Student: Which surface of the target does this nanobody cover?

Tutor: Mainly a glutamate-rich helical stretch of a DUF7344 domain-containing protein from Natrialbaceae, plus nearby loops. Every structure and outcome here comes from prediction rather than measurement.

Student: The target is: MTDDGDGRDGPDCSPSPDGDRQARIDELLAALADVRRRYVLYYLRNEHQASLTETARQVAAWDCDRSPSAVRDETLEGVEIELYHVHLPMLEEADVLEYDERSEQLVFRDPPSLVECCLDQCLDGDLEE

The starting binder is: QVQLQESGGGLVQAGDSLRLSCTTSGSLSSFNALGWFRQAPGEEREFGASISRSGETYYADSVKGRFTISRDNAKNTVYLQMNSLKAEDTAVYYCAAYRRSGGSGGRLFAYWGQGTQVTVSS

Structure prediction before any mutation:
């Protein structure tokens, strides 16, 4: 029998203000838990701003181990669709980039140090020489 | 005016297979890509799979290996074969067709169907 509704006046079990901080960390790590989201961030960290299509081309190039000029249009279109519907919403919610629908530009937002450190640690393993 | 109509949804048990169809009012070859998305109650719409004009496919990790997207240009129909269904696959499944506006530098934008319900009971 698990009855805990006996009217005790003990402290509220609501999350502390630090619970919001922990949720923020989970959000940032979830944003980084995908190689294509990390590729977007590597690219924008260097470029500061780029179109969705330009970003998708570089991501596709890294995925296929090819130069951006060698990326086929159909591969590019598939990556564009995935970025727009899956990855950009997560990255925007994590506040590490901004997507302007009107100009179709992605703008890098200086991320928290947690994200910077993670990107720095993952870079060599993600982008083989 | 582009119209997309999904069909084939229904109630199945975990482990079952199900095939969704999406018929377009226009030629499939007029679109740059076609896709399947899904939306569980209270969730945002989730990418499932896409297929290019030439048949190149992409899959979300959550469905890779279990779902197969395909197209039949003669029937103006795109399919989603769903195998080894799980309770977490319960969602409204949406068909999408993509067209790039303007020239090669234009935006890809999607036309959406109304959706078909898939319910997987344990």
């Amino acid at each position: 029998m698990t009855d805990d509704g006996d009217g005790r006046d003990g402290p509220d079990c609501s999350p502390s203000p630090d619970g919001d901080r922990q949720a923020r960390i989970d959000e940032l790590l979830a944003a980084l838990a995908d190689v294509r989201r990390r590729y977007v961030l590597y690219y924008l960290r260097n470029e500061h701003q780029a179109s969705l299509t330009e970003t998708a081309r570089q991501v596709a190039a890294w995925d296929c181990d090819r130069s951006p000029s060698a990326v086929r249009d159909e591969t590019l279109e598939g990556v564009e669709i995935e970025l727009y519907h899956v990855h950009l919403p997560m990255l925007e919610e994590a506040d590490v980039l901004e997507y302007d629908e009107r100009s179709e530009q992605l703008v890098f937002r200086d991320p928290p140090s947690l994200v910077e450190c993670c990107l720095d640690q993952c870079l060599d393993g993600d982008l083989e020489e | 005016q582009v119209q997309l109509q999904e069909s084939g949804g229904g109630l199945v048990q975990a482990g079952d297979s199900l095939r969704l169809s999406c018929t377009t009012s226009g030629s499939l070859s007029s679109f740059n890509a076609l896709g399947w998305f899904r939306q569980a109650p209270g969730e945002e719409r989730e990418f499932g799979a896409s297929i290019s004009r030439s048949g190149e496919t992409y899959y979300a990790d959550s469905v890779k290996g279990r779902f197969t997207i395909s197209r039949d240009n003669a029937k103006n129909t795109v399919y989603l074969q769903m195998n080894s269904l799980k309770a977490e696959d319960t969602a409204v499944y949406y068909c999408a067709a993509y067209r790039r506006s303007g020239g090669s530098g234009g935006r890809l934008f999607a036309y959406w169907g109304q959706g078909t319900q898939v319910t997987v009971s344990s």

Numbering is sequential along each chain, with no antibody scheme. Does swapping the binder's tyrosine 98 to arginine hurt or help?

Tutor: It hurts badly, the prediction says. In CDR3, Tyr98 rests against target Ile81 and His85 and hydrogen-bonds to the latter. With arginine, the binder has no reliable placement, perhaps because a flexible, charged chain replaces the ring poorly. The starting design remains the current lead.

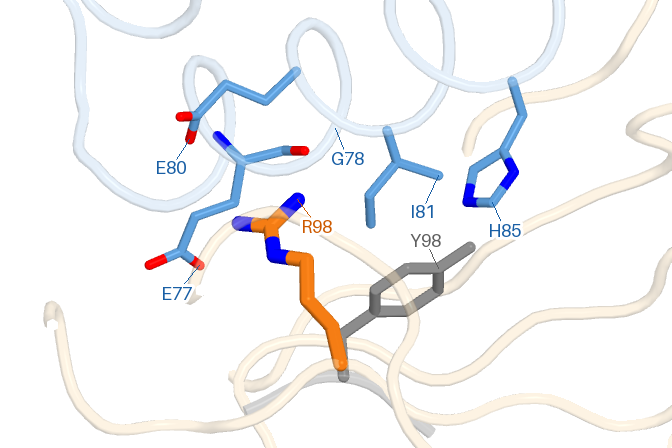
Tyrosine 98 to arginine, overlaid on the earlier pose near target Ile81 and His85, with the old side chain gray, the new orange and the target blue. Dashes in these pictures mark polar contacts in a single prediction; the text goes by what most predictions agree on, which may be fewer bonds.

Student: What is your estimate for tyrosine 58 to tryptophan with alanine 110 to proline?

Tutor: Much stronger predicted binding, and both swaps enter the current lead. In CDR2, Tyr58 lies against target Gly78, whereas Trp58 only grazes Glu82 in this model. CDR3 position 110 makes no lasting contact either way. These contacts don't explain the gain, and neither swap can claim it alone.

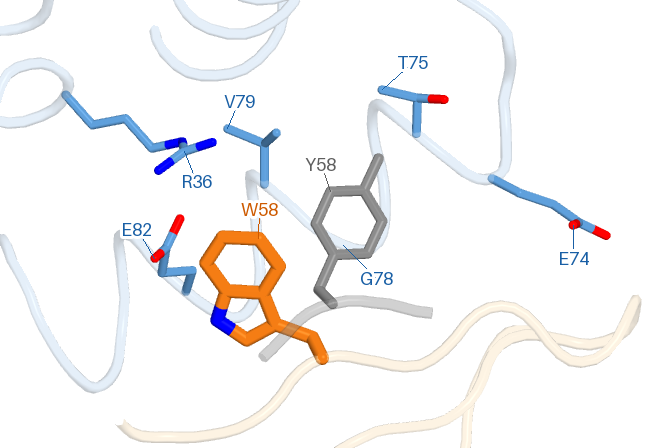
Tyrosine 58 to tryptophan, near target Thr75, Gly78 and Glu82.

Student: Say we change arginine 53 to asparagine and serine 54 to histidine. Gain, loss or no real change?

Tutor: A large predicted loss. In CDR2, position 53 loses its light touch on target Glu74. His54 still hydrogen-bonds to that glutamate but lacks serine's backbone bond, and binder Arg107 loses its salt bridge to target Glu101. The bulkier residue may unsettle the loop.

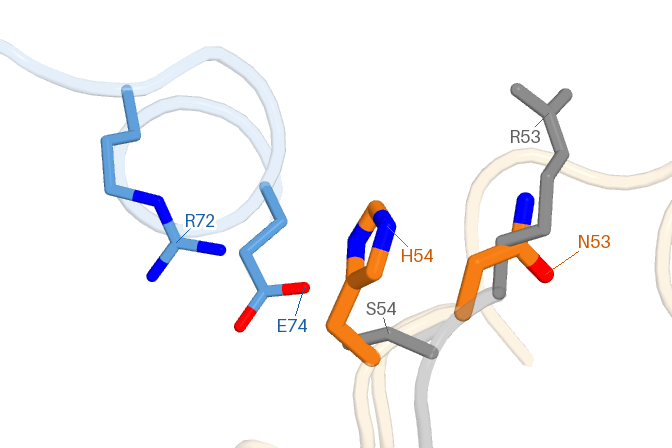
Arginine 53 to asparagine and serine 54 to histidine, near target Arg72 and Glu74.

Student: What would you expect from alanine 33 to phenylalanine with tryptophan 58 to histidine?

Tutor: I expect far weaker binding. Ala33, in CDR1, brushes target Ile81, and Trp58 brushes target Glu82, but the variant finds no dependable pose. Crowding at 33 or the smaller ring at 58 could be responsible.

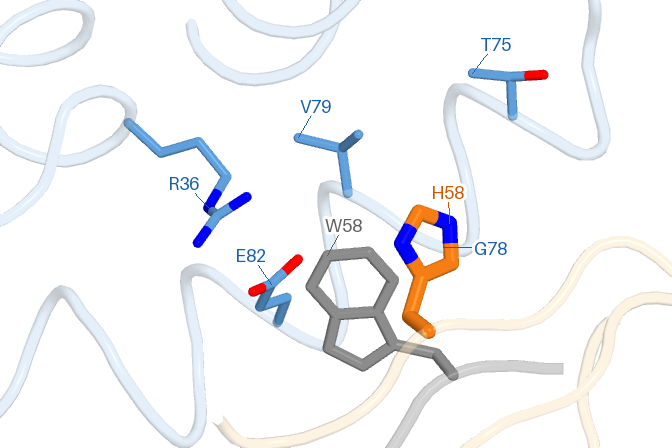
Tryptophan 58 to histidine, near target Thr75, Gly78 and Glu82.

Student: Would serine 52 to arginine loosen the binder's hold?

Tutor: Yes, the modelled hold loosens greatly. CDR2's Ser52 nestles against target Glu74 and hydrogen-bonds to it; with arginine, no convincing complex emerges. The charge suits an acidic surface, so size is a plausible problem.

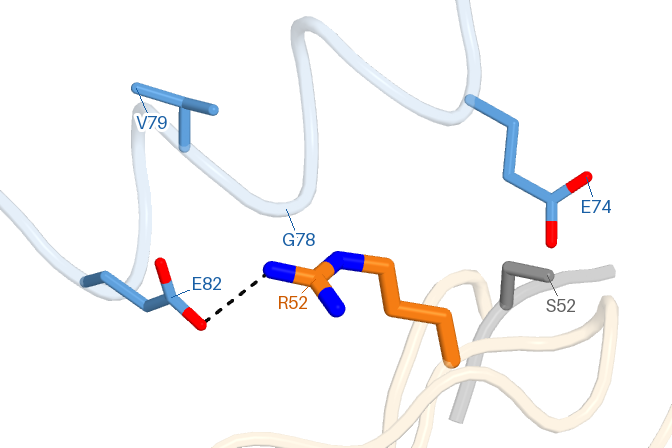
Serine 52 to arginine, near target Glu74 and Gly78.

Student: Should tyrosine 98 to phenylalanine count as gaining binding?

Tutor: Yes, it is a predicted gain and joins the current lead. The ring stays against target Ile81 while the hydrogen bond to His85 disappears. Perhaps that bond doesn't repay the cost of taking a hydroxyl out of water.

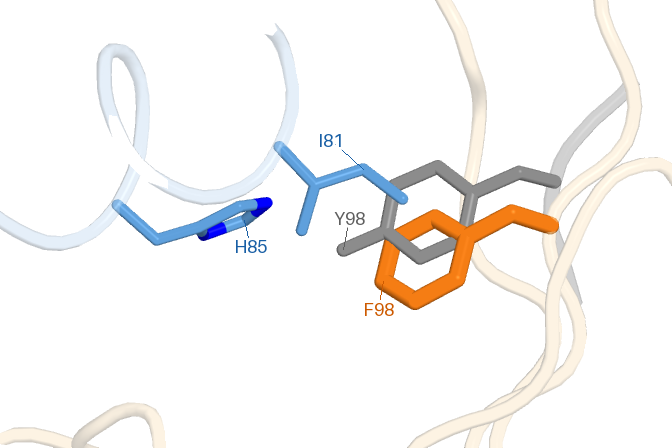
Tyrosine 98 to phenylalanine, near target Ile81 and His85.

Student: Does alanine 33 to isoleucine with serine 54 to glycine hurt or help?

Tutor: It hurts predicted binding severely. Ile33 meets target Glu77 and Ile81 more fully than alanine does, but Gly54 keeps only the backbone bond to target Glu74. Losing the hydroxyl and loosening the loop may matter, though this step doesn't separate the swaps.

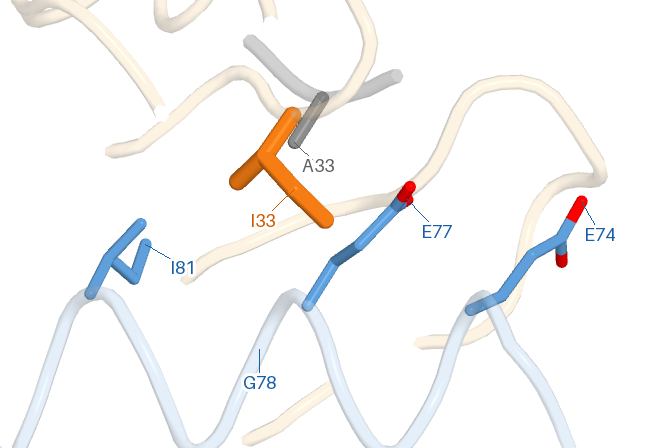
Alanine 33 to isoleucine, near target Glu77 and Ile81.

Student: And your estimate for alanine 33 to isoleucine with glycine 105 to serine?

Tutor: Weaker, by this prediction. Ile33 again leans on target Glu77 and Ile81, while CDR3 position 105 has no stable contact before or after. The contacts leave the loss unexplained; the loop might need glycine's flexibility.

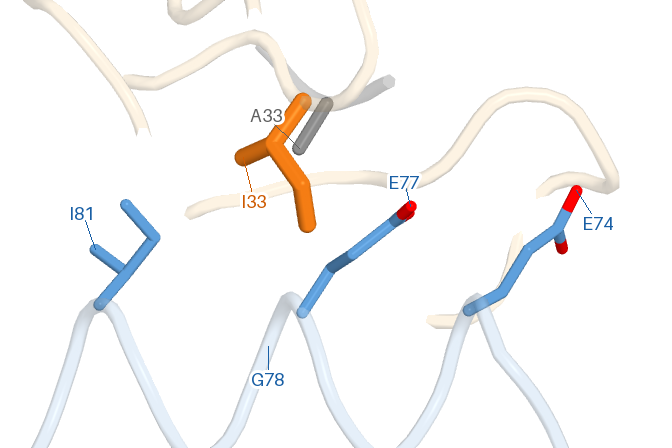
Alanine 33 to isoleucine, with target Glu74, Glu77, Gly78 and Ile81.

Student: Suppose we change glutamate 56 to threonine. Gain, loss or neither?

Tutor: A large computed loss. CDR2's Glu56 forms a salt bridge with target Arg72. Threonine instead hydrogen-bonds to target Glu74, and binder Trp58 picks up target Val79. Apparently these don't make up for the charge pair.

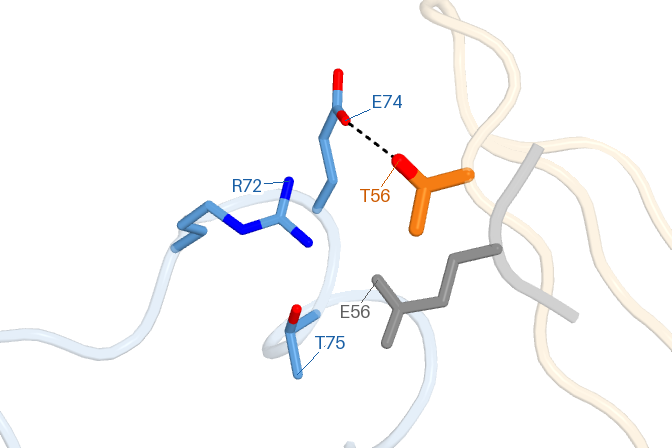
Glutamate 56 to threonine, near target Arg72, Glu74 and Thr75.

Student: What might phenylalanine 98 to tyrosine with arginine 107 to lysine do, if anything?

Tutor: Probably nothing to predicted binding, so the current lead stays. Tyr98 regains its bond to target His85. In CDR3, Arg107 only skims several target residues here, whereas Lys107 forms a salt bridge with target Glu101 and rests on Glu104. That may offset the return to tyrosine.

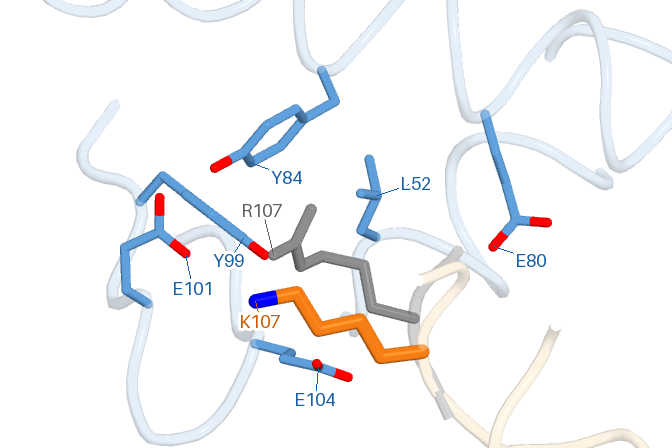
Arginine 107 to lysine, near target Glu101 and Glu104.

Student: Would asparagine 32 to lysine with phenylalanine 98 to valine loosen the hold?

Tutor: Yes, drastically in the model, which cannot place this variant with confidence. Beforehand, CDR1's Asn32 hydrogen-bonds to target Glu77 and Phe98 covers target Ile81. Lysine may be too long for the first job, or valine too short for the second.

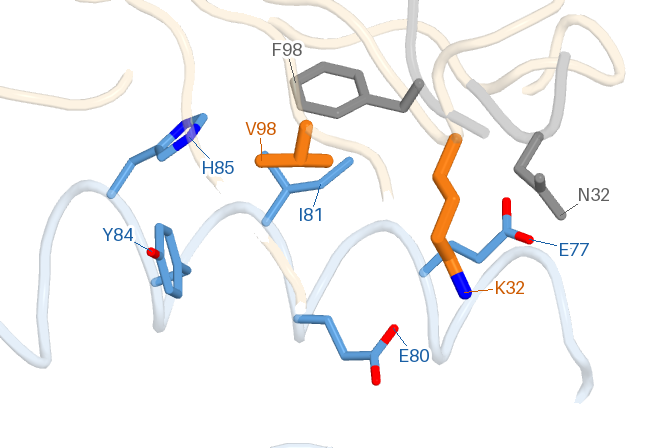
Asparagine 32 to lysine and phenylalanine 98 to valine, near target Glu77, Ile81 and His85.

Student: Does tryptophan 58 to phenylalanine with phenylalanine 98 to tyrosine gain binding?

Tutor: No, predicted binding falls sharply. In the current lead, Trp58 spans target Thr75 and Gly78; Phe58 reaches only Gly78. Binder Ser52 also loses its bond to target Glu74, while Tyr98 bonds to target His85 again. Tyrosine alone costs less than this, suggesting the smaller ring contributes.

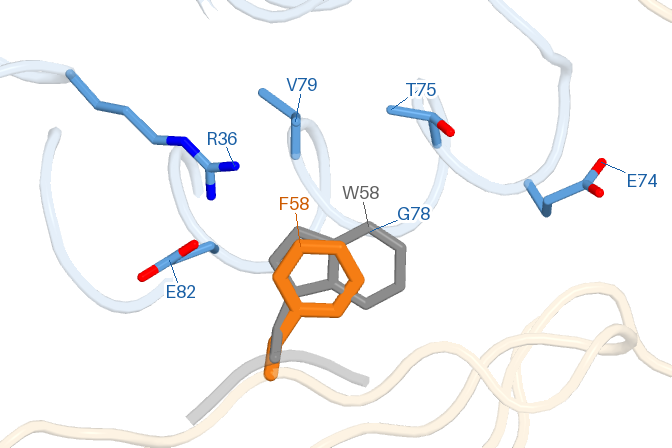
Tryptophan 58 to phenylalanine, near target Thr75 and Gly78.

Student: Does serine 54 to arginine with tryptophan 58 to glutamine hurt or help?

Tutor: It hurts, as modelled. Arg54 keeps the backbone bond and makes a salt bridge to target Glu74, but approaches the target's positive Arg72. Gln58 touches target Gly78 and bonds to its backbone, giving up Thr75. Repulsion and lost ring surface may outweigh the new bonds.

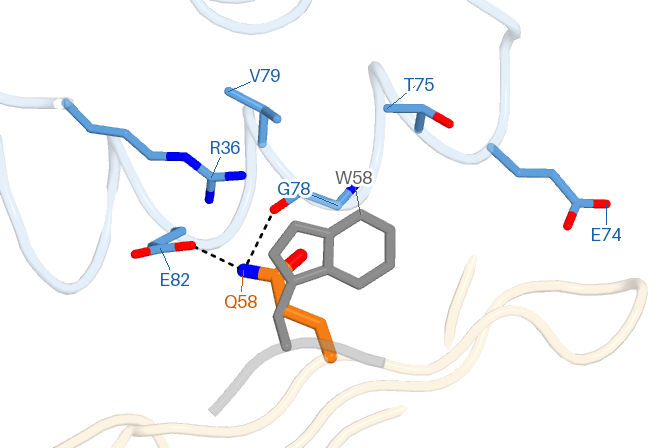
Tryptophan 58 to glutamine, near target Thr75 and Gly78.

Student: Does serine 52 to alanine with phenylalanine 98 to tyrosine strengthen, weaken or preserve binding?

Tutor: It weakens it greatly, by this prediction. Tyr98 recovers its bond to target His85, but Ala52 touches target Glu74 without hydrogen-bonding. Binder Phe47, Glu56 and Trp58 also lose their respective contacts with target Ile81, Arg72 and Thr75. The serine hydroxyl may help seat the whole loop.

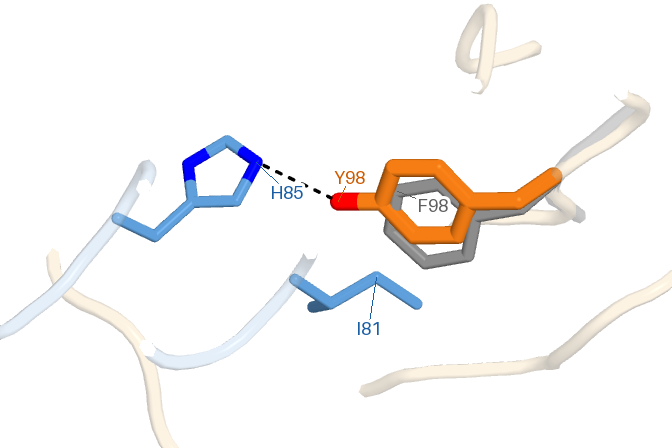
Phenylalanine 98 to tyrosine, near target Ile81 and His85.

Student: Say we combine alanine 33 to isoleucine with arginine 99 to glutamate. Gain, loss or no real change?

Tutor: A predicted gain, and the current lead takes both. Where alanine just grazes target Ile81, Ile33 fits against Glu77, Gly78 and Ile81, although binder Phe47 leaves Ile81. CDR3 position 99 has no persistent contact either way. Since Ile33 also appears in losing steps, its partner swap seems to matter, and the credit belongs to the pair.

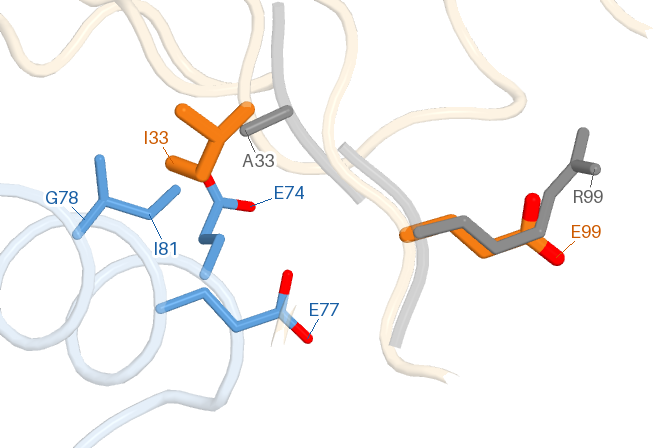
Alanine 33 to isoleucine and arginine 99 to glutamate, with target Glu77, Gly78 and Ile81.

Student: What would you expect from serine 52 to aspartate with arginine 100 to histidine?

Tutor: Much weaker predicted binding, with no trustworthy pose. Ser52 bonds to target Glu74, which aspartate would probably repel. CDR3's Arg100 forms a salt bridge with target Glu80, which a shorter, mostly neutral histidine would struggle to keep.

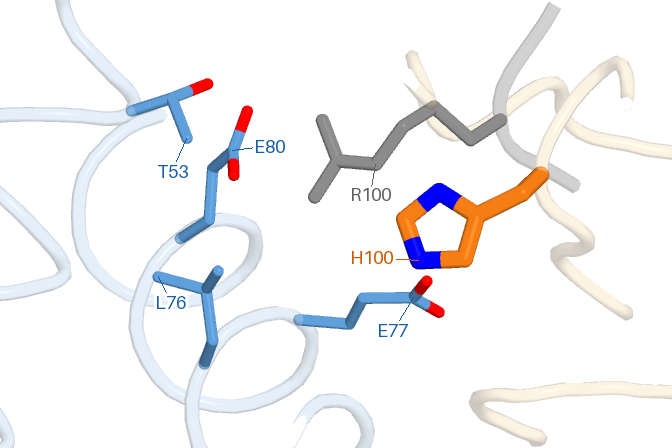
Arginine 100 to histidine, overlaid on the earlier pose near target Glu77 and Glu80.

Student: Which design comes out best?

Tutor: The one carrying Ile33, Trp58, Phe98, Glu99 and Pro110. Its modelled interface is confident, and its predicted binding is far better than at the start. Its sequence is: QVQLQESGGGLVQAGDSLRLSCTTSGSLSSFNILGWFRQAPGEEREFGASISRSGETWYADSVKGRFTISRDNAKNTVYLQMNSLKAEDTAVYYCAAFERSGGSGGRLFPYWGQGTQVTVSS

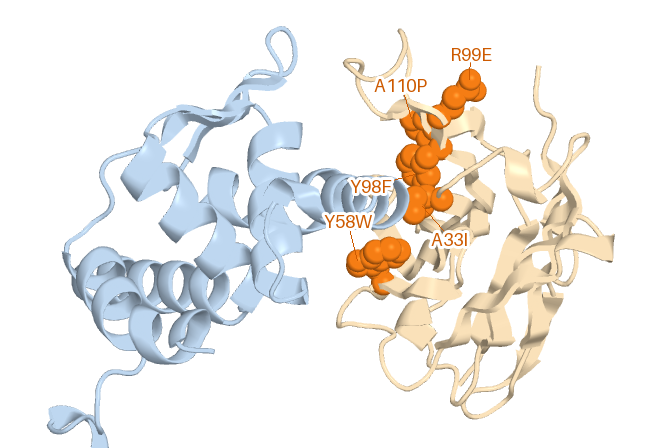
The whole final complex, with the target pale blue, the binder pale orange and changed side chains as orange spheres.

Student: So what does this target want from a binder?

Tutor: The predictions favor small hydrogen-bonding serines at binder positions 52 and 54 for target Glu74, tryptophan's broad ring at 58 over target Thr75 and Gly78, and phenylalanine at 98 against target Ile81. Isoleucine at 33 comes out ahead only alongside Glu99. Glutamate beats threonine at 56, though in the best design it contacts target Thr75 instead of Arg72.

Around these, binder Asn32 bonds to target Glu77, Arg100 pairs with target Glu80, and Arg107 with target Glu101 and Glu104. The binder's Leu108 and framework Phe37 and Phe47 add nonpolar contact along the helix.

The predictions discourage arginine at 52 or 98, acidic as this surface is. Less certainly, because those swaps come in pairs, they also discourage shrinking the ring at 58 or removing either serine's hydroxyl.